Designing a minibinder for a YbjN domain-containing protein

The target is a YbjN domain-containing protein from a Chloroflexaceae bacterium.

Target sequence: MDESSHEFDRHKNGHREASAELEAAMTMDENLNGLQAFDRLGEYLEANNWHPQRLPDKYVYRTVFRGTNGTFVCYAQIRTDAEQFVFYVLAPVKVPESQHMLVGEYLTRANYGMYIGNFEMDLSDGEVRYKSSFDFEDVELSDELIRNALWPAVRMMDKYLPGMFKCMYGGISPADAIEEIEG

The starting binder has 67 residues, with two helices between looped ends.

Starting sequence: EFEPISWKEALKEMKEQFEIFQKKIKPAIERAKENGDEKLGKILEIVIKEMIQNFPDFSDFDIDPDE

Computed backbone of the complex, before any changes:
């Protein structure tokens, strides 16, 4: 989840006067679409009662979503230099290592056929998340693009979370758990 | 409901859900041990330990408890 970003290369400063200031201004213009997208994302989240909280020194908002089957911490990120939107919905528990293969099969079965986003699991610590992302290079990030990326992610995490728990705690096979949900 | 929520509400709900889960899972661990299902009992102990260690830390947010 925590992604490092190198927004700018530190170039040697100058005893250069106006030229260095002009070059800095031109560099800021090159990131303008991404920076505006971050502001628009914050405005969208605020206006729609997501109660966004910006992470310090990052282009990431943290929110919480109440689903039917769980409450999810979410992260909405703009990679400003790449002009990419990334939305993560976190499962409320990490998967113990002994269950990584079991849950991995479950998530693989859930993923097959999804149109917007997918589940991911970090095998180093068992974190499960749903990722919905897209590139908006040379395109203005709109409320509609944001909405259409956010809602499938929270919907899919909520839909499939019960089956994940049935596999982990209830002894249900991944295939059976998927059939119960997709039936 | 199916909606985003405030951080104050989220913290309250996550704490309540965690407390309810602990109250439910502890007897399940004891029943697994009594029934000789050691594998299930160990899995449940790992799960609750991981939930305790991964409880969200909201200390870097400005949350007003009176709001």
């Amino acid at each position: 989840m925590d992604e490092s970003s190198h927004e700018f290369d530190r170039h040697k400063n100058g005893h250069r006067e106006a030229s260095a200031e002009l070059e800095a201004a031109m560099t800021m213009d090159e990131n303008l679409n991404g920076l505006q997208a971050f502001d628009r994302l914050g405005e969208y989240l605020e206006a729609n009662n997501w109660h966004p909280q910006r992470l310090p020194d990052k282009y990431v908002y943290r929110t919480v979503f109440r689903g039917t089957n769980g409450t999810f911490v979410c992260y909405a990120q703009i990679r400003t230099d790449a002009e990419q939107f990334v939305f993560y919905v976190l499962a409320p528990v990490k998967v113990p290592e002994s269950q990584h293969m079991l849950v991995g099969e479950y998530l693989t079965r859930a993923n097959y056929g999804m149109y917007i986003g997918n589940f991911e699991m970090d095998l180093s610590d068992g974190e499960v998340r749903y990722k919905s992302s897209f590139d908006f290079e040379d395109v203005e990030l709109s409320d509609e693009l944001i909405r259409n990326a956010l809602w499938p992610a929270v919907r899919m995490m909520d839909k499939y979370l019960p089956g994940m728990f049935k596999c982990m705690y209830g002894g249900i096979s991944p295939a059976d758990a998927i059939e119960e949900i997709e039936g | 409901e199916f909606e985003p929520i405030s951080w104050k509400e989220a913290l309250k709900e996550m704490k309540e859900q965690f407390e309810i889960f602990q109250k439910k899972i502890k007897p399940a661990i004891e029943r697994a041990k009594e029934n000789g299902d050691e594998k299930l009992g160990k899995i449940l102990e790992i799960v609750i330990k991981e939930m305790i260690q991964n409880f969200p830390d909201f200390s870097d947010f400005d949350i007003d408890p009176d709001e």

The site on the target includes a strand from R62 to R66, nearby T71, and a loop carrying N49, W50, H51 and Q53. It extends over the helical residues W151, V154, R155 and D158 to a patch formed by V93, P96, S98, Q99, F165 and Y169.

All structures and outcomes here are computed predictions, judged at the interface, and none is measured. Each variant is made from the best design so far and compared with it. Edits always refer to the binder.

Q: Binder I43, in the second helix, rests against target Q99. Would you expect I43H to destabilise the predicted complex?

A: No, its stability likely stays about the same, and the starting design is retained. Histidine touches and hydrogen-bonds to target S98 and Q99. Binder I25 gains contact with target Y169, while binder I46 loses target P96. These gains and losses may cancel.

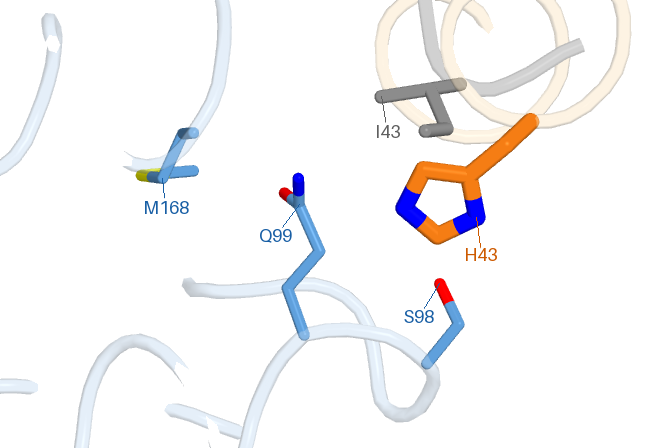
I43H beside target S98, Q99 and M168, with the old side chain gray, the new one orange and target residues blue. Throughout, dashed lines are the polar contacts of just the one model drawn; a bond that most other predictions lack is treated as absent in the text.

Q: Binder I43 meets target Q99, and binder F61, in the tail, lies against target R62. Is I43A/F61M predicted to be affinity-enhancing, affinity-reducing or affinity-neutral?

A: Strongly affinity-enhancing in the prediction, making this the best design so far. A43 touches target P96 as well as Q99, and M61 reaches target Q53 as well as R62. Binder E13 and Q17 also engage the target around T71, although binder V47 loses target Y169. Alanine may let the helix settle closer, and flexible methionine may fit the strand better, but their contributions cannot be separated.

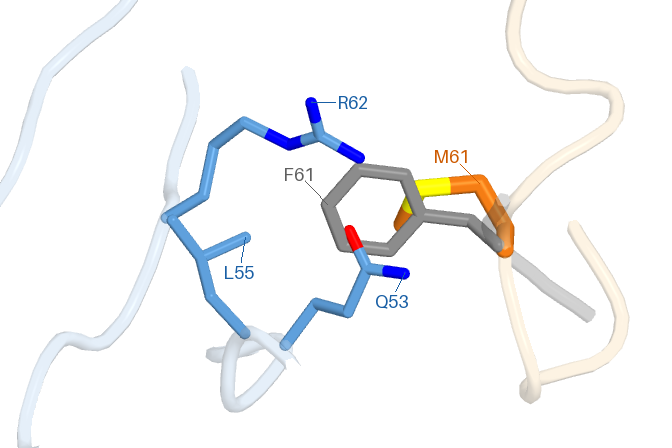
F61M with target Q53, L55 and R62.

Q: Binder E3, in the opening loop, forms a backbone hydrogen bond and a salt bridge with target R66. Could you advise whether E3D weakens or strengthens the modelled grip?

A: It strengthens the modelled grip and is carried forward. Aspartate keeps both interactions, and binder K24 gains contact with target Y169. The shorter acid might hold the arginine with less flexibility, but the local contacts do not explain the gain.

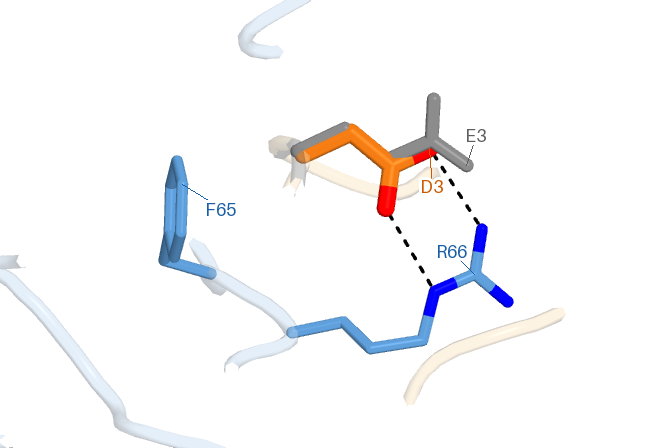
E3D with target F65 and R66.

Q: Binder D3 pairs with target R66. In the binder's first helix, E13 also makes a salt bridge to R66 and touches target T71, while Q17 lies against target G70. What is the expected affinity change for D3E/E13S/Q17D?

A: A predicted increase, so this becomes the best design so far. The restored E3 keeps the backbone bond but has no salt bridge. S13 hydrogen-bonds to target R66 and T71. D17 takes over the charge pairing with R66 and bonds to both the backbone and side chain of T71. Binder F21 and A28 gain target Y169, while binder M14 loses target V64 and F21 loses target P92. Short polar side chains plausibly form a better network here, though no single edit can take the credit.

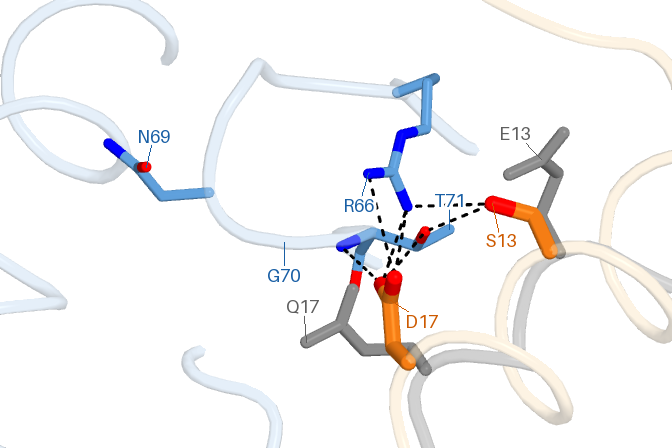
Q17D and E13S with target R66, G70 and T71.

Q: In the opening loop, binder F2 nestles among target F65, G67, W151, V154, R155 and D158. Binder P4 sits against target N49, W50 and F65, and binder S6 against target H51. If you tried F2V/P4Y/S6Q, what outcome for binding would you anticipate?

A: A large predicted decline, and the variant is dropped. V2 reaches only target F65 and W151, Y4 trades F65 for W151, and Q6 stays on H51. The backbone bonds from binder E3 and I5 to the target strand disappear. A smaller anchor and a bulky replacement for proline probably pull the loop out of alignment.

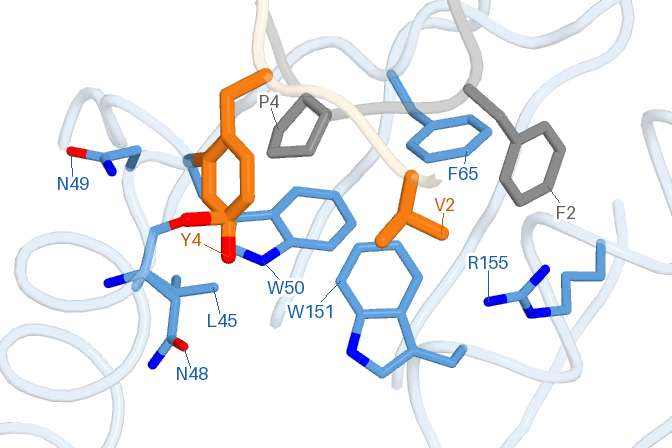
F2V and P4Y with target N49, W50, F65, W151 and R155.

Q: Binder A43 touches target P96 and Q99. Would you expect A43L to destabilise the predicted complex?

A: Yes, it is likely much less stable, so alanine stays. Leucine touches the same residues, but binder K39 loses target S98, and binder K24 and L40 lose target Y169. The extra bulk probably props the helices away from the target. This fits the similar showing of isoleucine and histidine, both larger than alanine.

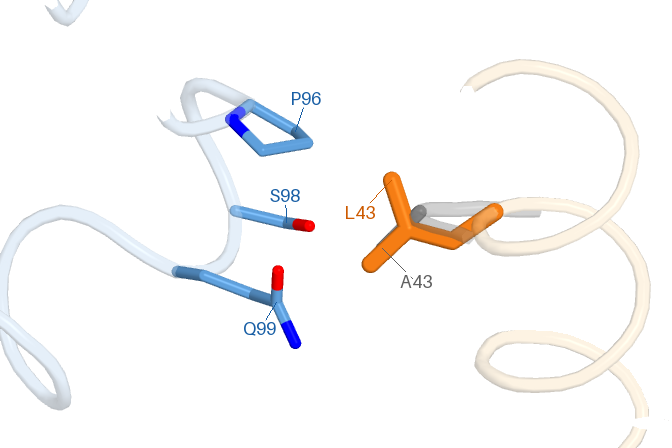
A43L with target P96, S98 and Q99.

Q: Binder P4 fits against target N49, W50 and F65. How would you categorise the predicted effect of P4G: affinity-enhancing, affinity-reducing or affinity-neutral?

A: Sharply affinity-reducing in the prediction, so proline stays. Glycine only grazes this surface, and binder F2 loses target G67 and V154. A new salt bridge from binder D60 to target R62 does not compensate. Proline's ring likely both fills space against the aromatic residues and stiffens the loop that positions F2.

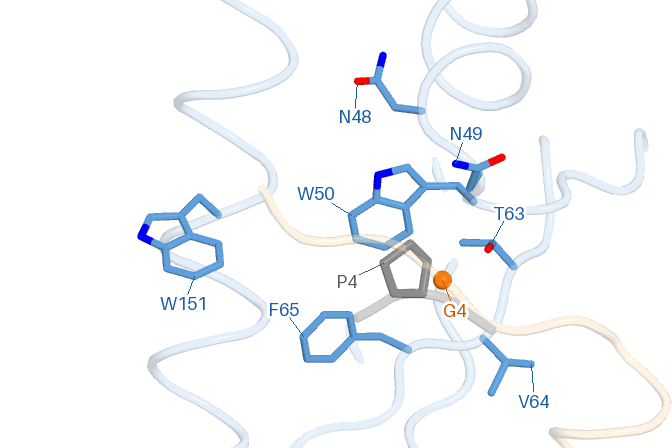
P4G with target N49, W50, F65 and W151.

Q: Besides binder P4 on target N49, W50 and F65, the second helix places L40 against target Y169 and M51 against target V93. Does P4A/L40M/M51D weaken or strengthen the modelled grip?

A: It greatly weakens the modelled grip and is set aside. A4 holds only target W50, M40 merely brushes target Q99 and M168, and D51 puts a charge against nonpolar V93. Binder K24, A43 and M61 also lose contacts. Any of these edits could be costly, since each removes or alters a hydrophobic contact.

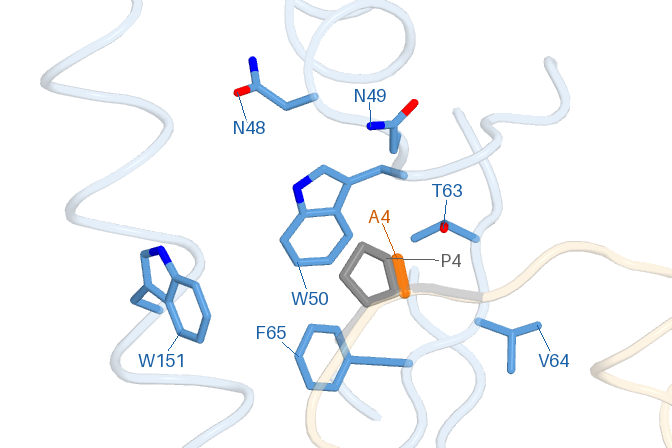
P4A with target N49, W50, F65 and W151.

Q: Binder I5 makes a backbone hydrogen bond with target V64 and rests against V64 and R66. In the binder's tail, F58 has no lasting target contact and E67 skims target H51 and Q53. What is the expected affinity change for I5F/F58L/E67D?

A: A large predicted decrease, and the edits are discarded. F5 spreads over target V64, F65, R66 and T71 but loses the backbone bond, and binder F2 slips off target V154. Neither L58 nor D67 holds the target. The ring may be too large for close backbone pairing, though the tail edits could also matter.

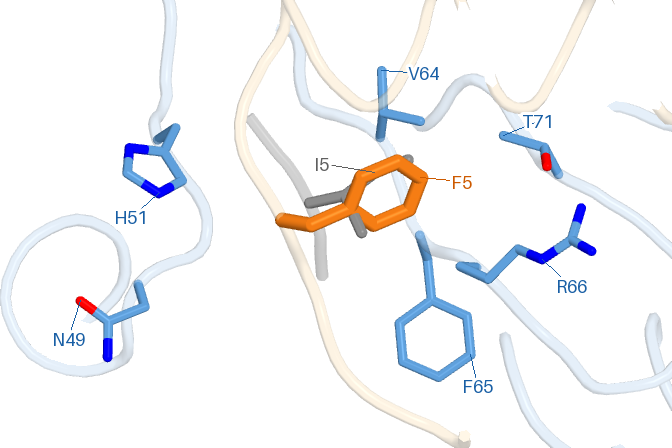
I5F with target V64, F65, R66 and T71.

Q: Binder E1 lightly touches target R66, G67 and T68, and binder E3 bonds to the R66 backbone. Binder F21, in the first helix, contacts target V93, F165 and Y169. What would you anticipate for binding with E1S/E3Y/F21V?

A: Essentially no predicted change, so the best design so far stands. S1 hydrogen-bonds to target T68, and Y3 keeps the backbone bond while lying against R66. V21 only brushes target F165 and Y169. Gains in the loop may offset the loss of the ring, or these side chains may all matter little.

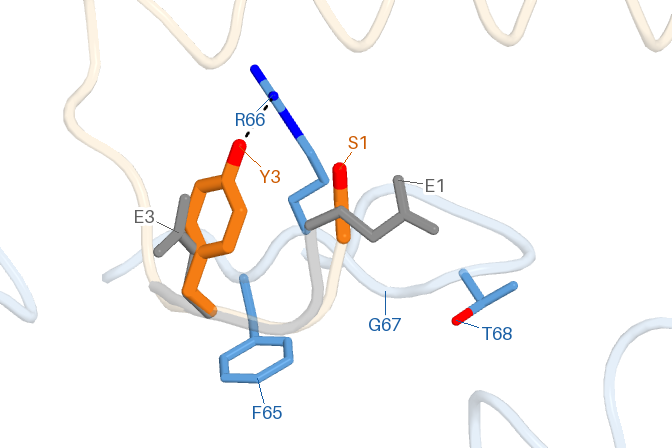
E1S and E3Y with target R66, G67 and T68.

Q: Binder E1 skims target R66 to T68, P4 sits on target N49, W50 and F65, and I5 pairs with target V64. Would you expect E1A/P4V/I5E to destabilise the predicted complex?

A: Yes, likely by a wide margin, and the variant is dropped. All three new residues make only glancing contact. The backbone bond to target V64 is gone, and binder F2 loses target V154, R155 and D158. Removing proline while putting a charge at a hydrophobic contact probably unseats the loop.

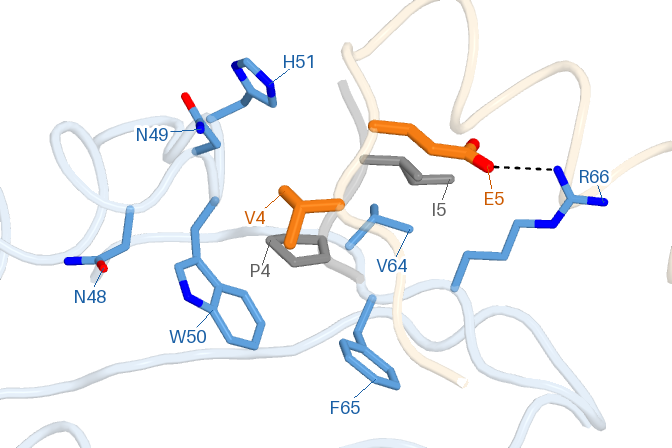
P4V and I5E with target N49, W50, H51, V64 and F65.

Q: Binder F2 lies between target F65 and the helix bearing W151 and V154. Binder F21 meets target V93, F165 and Y169, while binder F58 has no regular partner. Is F2M/F21K/F58I predicted to be affinity-enhancing, affinity-reducing or affinity-neutral?

A: Affinity-reducing in the prediction, so it is not kept. M2 retains target F65, G67, R155 and D158 but misses W151 and V154. K21 holds only target F165, and I58 remains unengaged. Binder V47 and M61 also lose contacts. Methionine seems to fill the pocket less completely than a ring, and lysine may suit its largely nonpolar surroundings poorly.

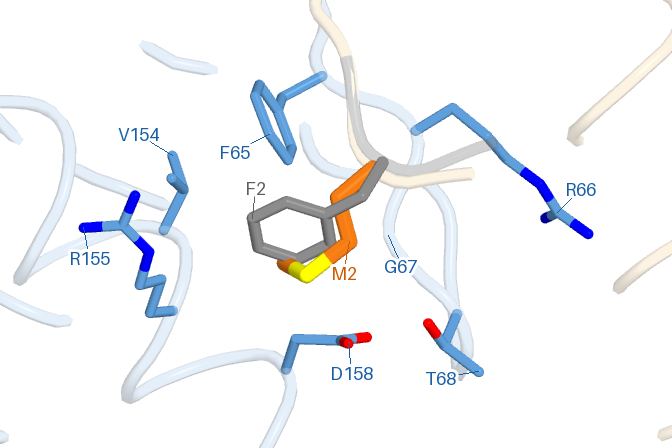
F2M with target F65, G67, V154, R155 and D158.

Q: In the first helix, binder A10 touches target V64, and binder K24 lies along target Y169. Could you advise whether A10G/K24L weakens or strengthens the modelled grip?

A: It weakens the modelled grip, and neither edit is kept. G10 hardly reaches target V64 and T71, while L24 still meets Y169. Binder W7 loses its hydrogen bond to the target H51 backbone, and binder L40 and M61 lose contacts too. Glycine removes a methyl group and tends to loosen helices, making it a plausible but unproven cause.

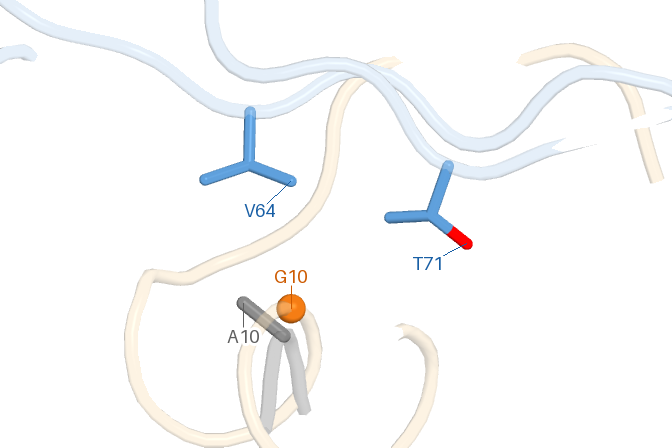
A10G with target V64 and T71.

Q: Binder I5 bonds to the backbone of target V64 and touches V64 and R66. What is the expected affinity change for I5V?

A: None to speak of in the prediction, so isoleucine stays. Valine preserves all these interactions. Salt bridges appear from binder E3 to target R66 and from binder D60 to target R62, and binder M14 regains target V64, without a clear benefit. Both side chains are compact, hydrophobic and branched near the backbone, which likely suits strand pairing.

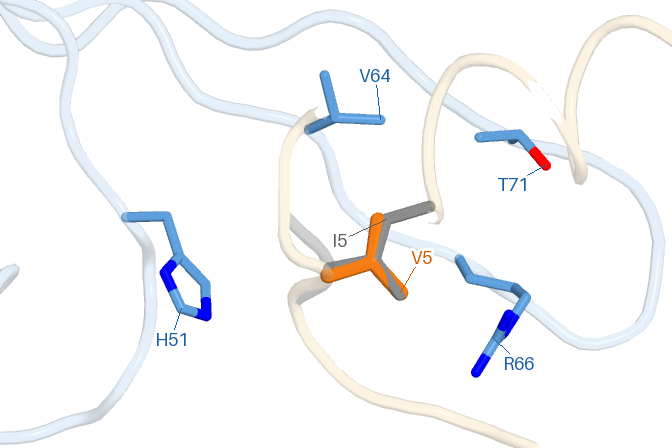
I5V with target H51, V64, R66 and T71.

Q: Binder E1 grazes target R66, G67 and T68, and binder L44, in the second helix, contacts target Y169. If you tried E1Y/L44I, what outcome for binding would you anticipate?

A: A predicted decline, and the variant is set aside. Y1 only skims target R66, although binder F2 gains a backbone bond to it. I44 still touches target Y169, but binder F21 loses target F165 and binder K24 loses Y169. Isoleucine's different branching may shift the helices, though its effect is not isolated.

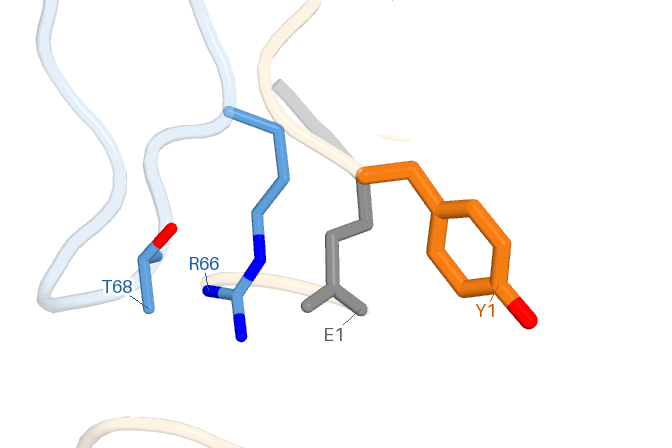
E1Y with target R66 and T68.

The overall best design comes from the D3E/E13S/Q17D variant. It differs from the start by E13S/Q17D/I43A/F61M, with position 3 back to glutamate. It is predicted to bind far better than the starting design, and its interface is modelled with confidence.

Final sequence: EFEPISWKEALKSMKEDFEIFQKKIKPAIERAKENGDEKLGKALEIVIKEMIQNFPDFSDMDIDPDE

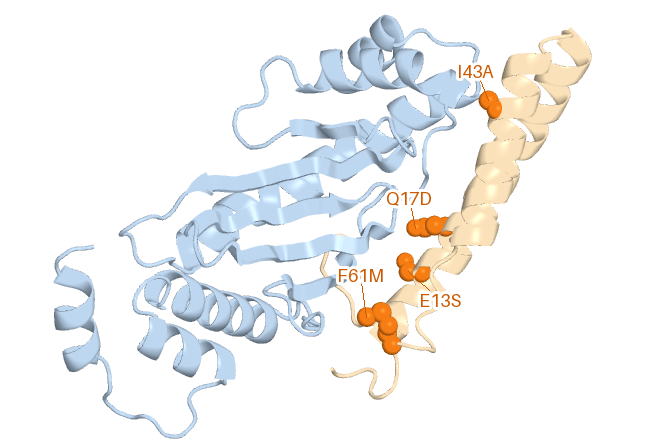
The whole final complex, with the target pale blue, the binder pale orange and side chains that differ from the start as orange spheres.

The predictions favor a binder whose opening loop lies closely along the target strand. That means an aromatic ring at binder position 2 between target F65 and W151, proline at 4, and isoleucine or valine at 5, with backbone bonds from positions 3 and 5 to target R66 and V64. The side chain at 3 appears more flexible in its requirements. Binder W7 and A10 continue the contact along the strand, and short polar S13 and D17 suit target R66 and T71.

Across the site, the predictions favor alanine at binder position 43 beside target P96 and Q99. They also favor largely nonpolar contacts from binder F21, L40, L44, V47 and M51 around target V93 and Y169, with M61 against target R62, although these are not tested singly. The clearest things to avoid are losing proline at 4 and adding bulk at 43. Combined edits also caution against a smaller or nonaromatic residue at 2, a ring or charge at 5, glycine at 10, and charges at 21 or 51.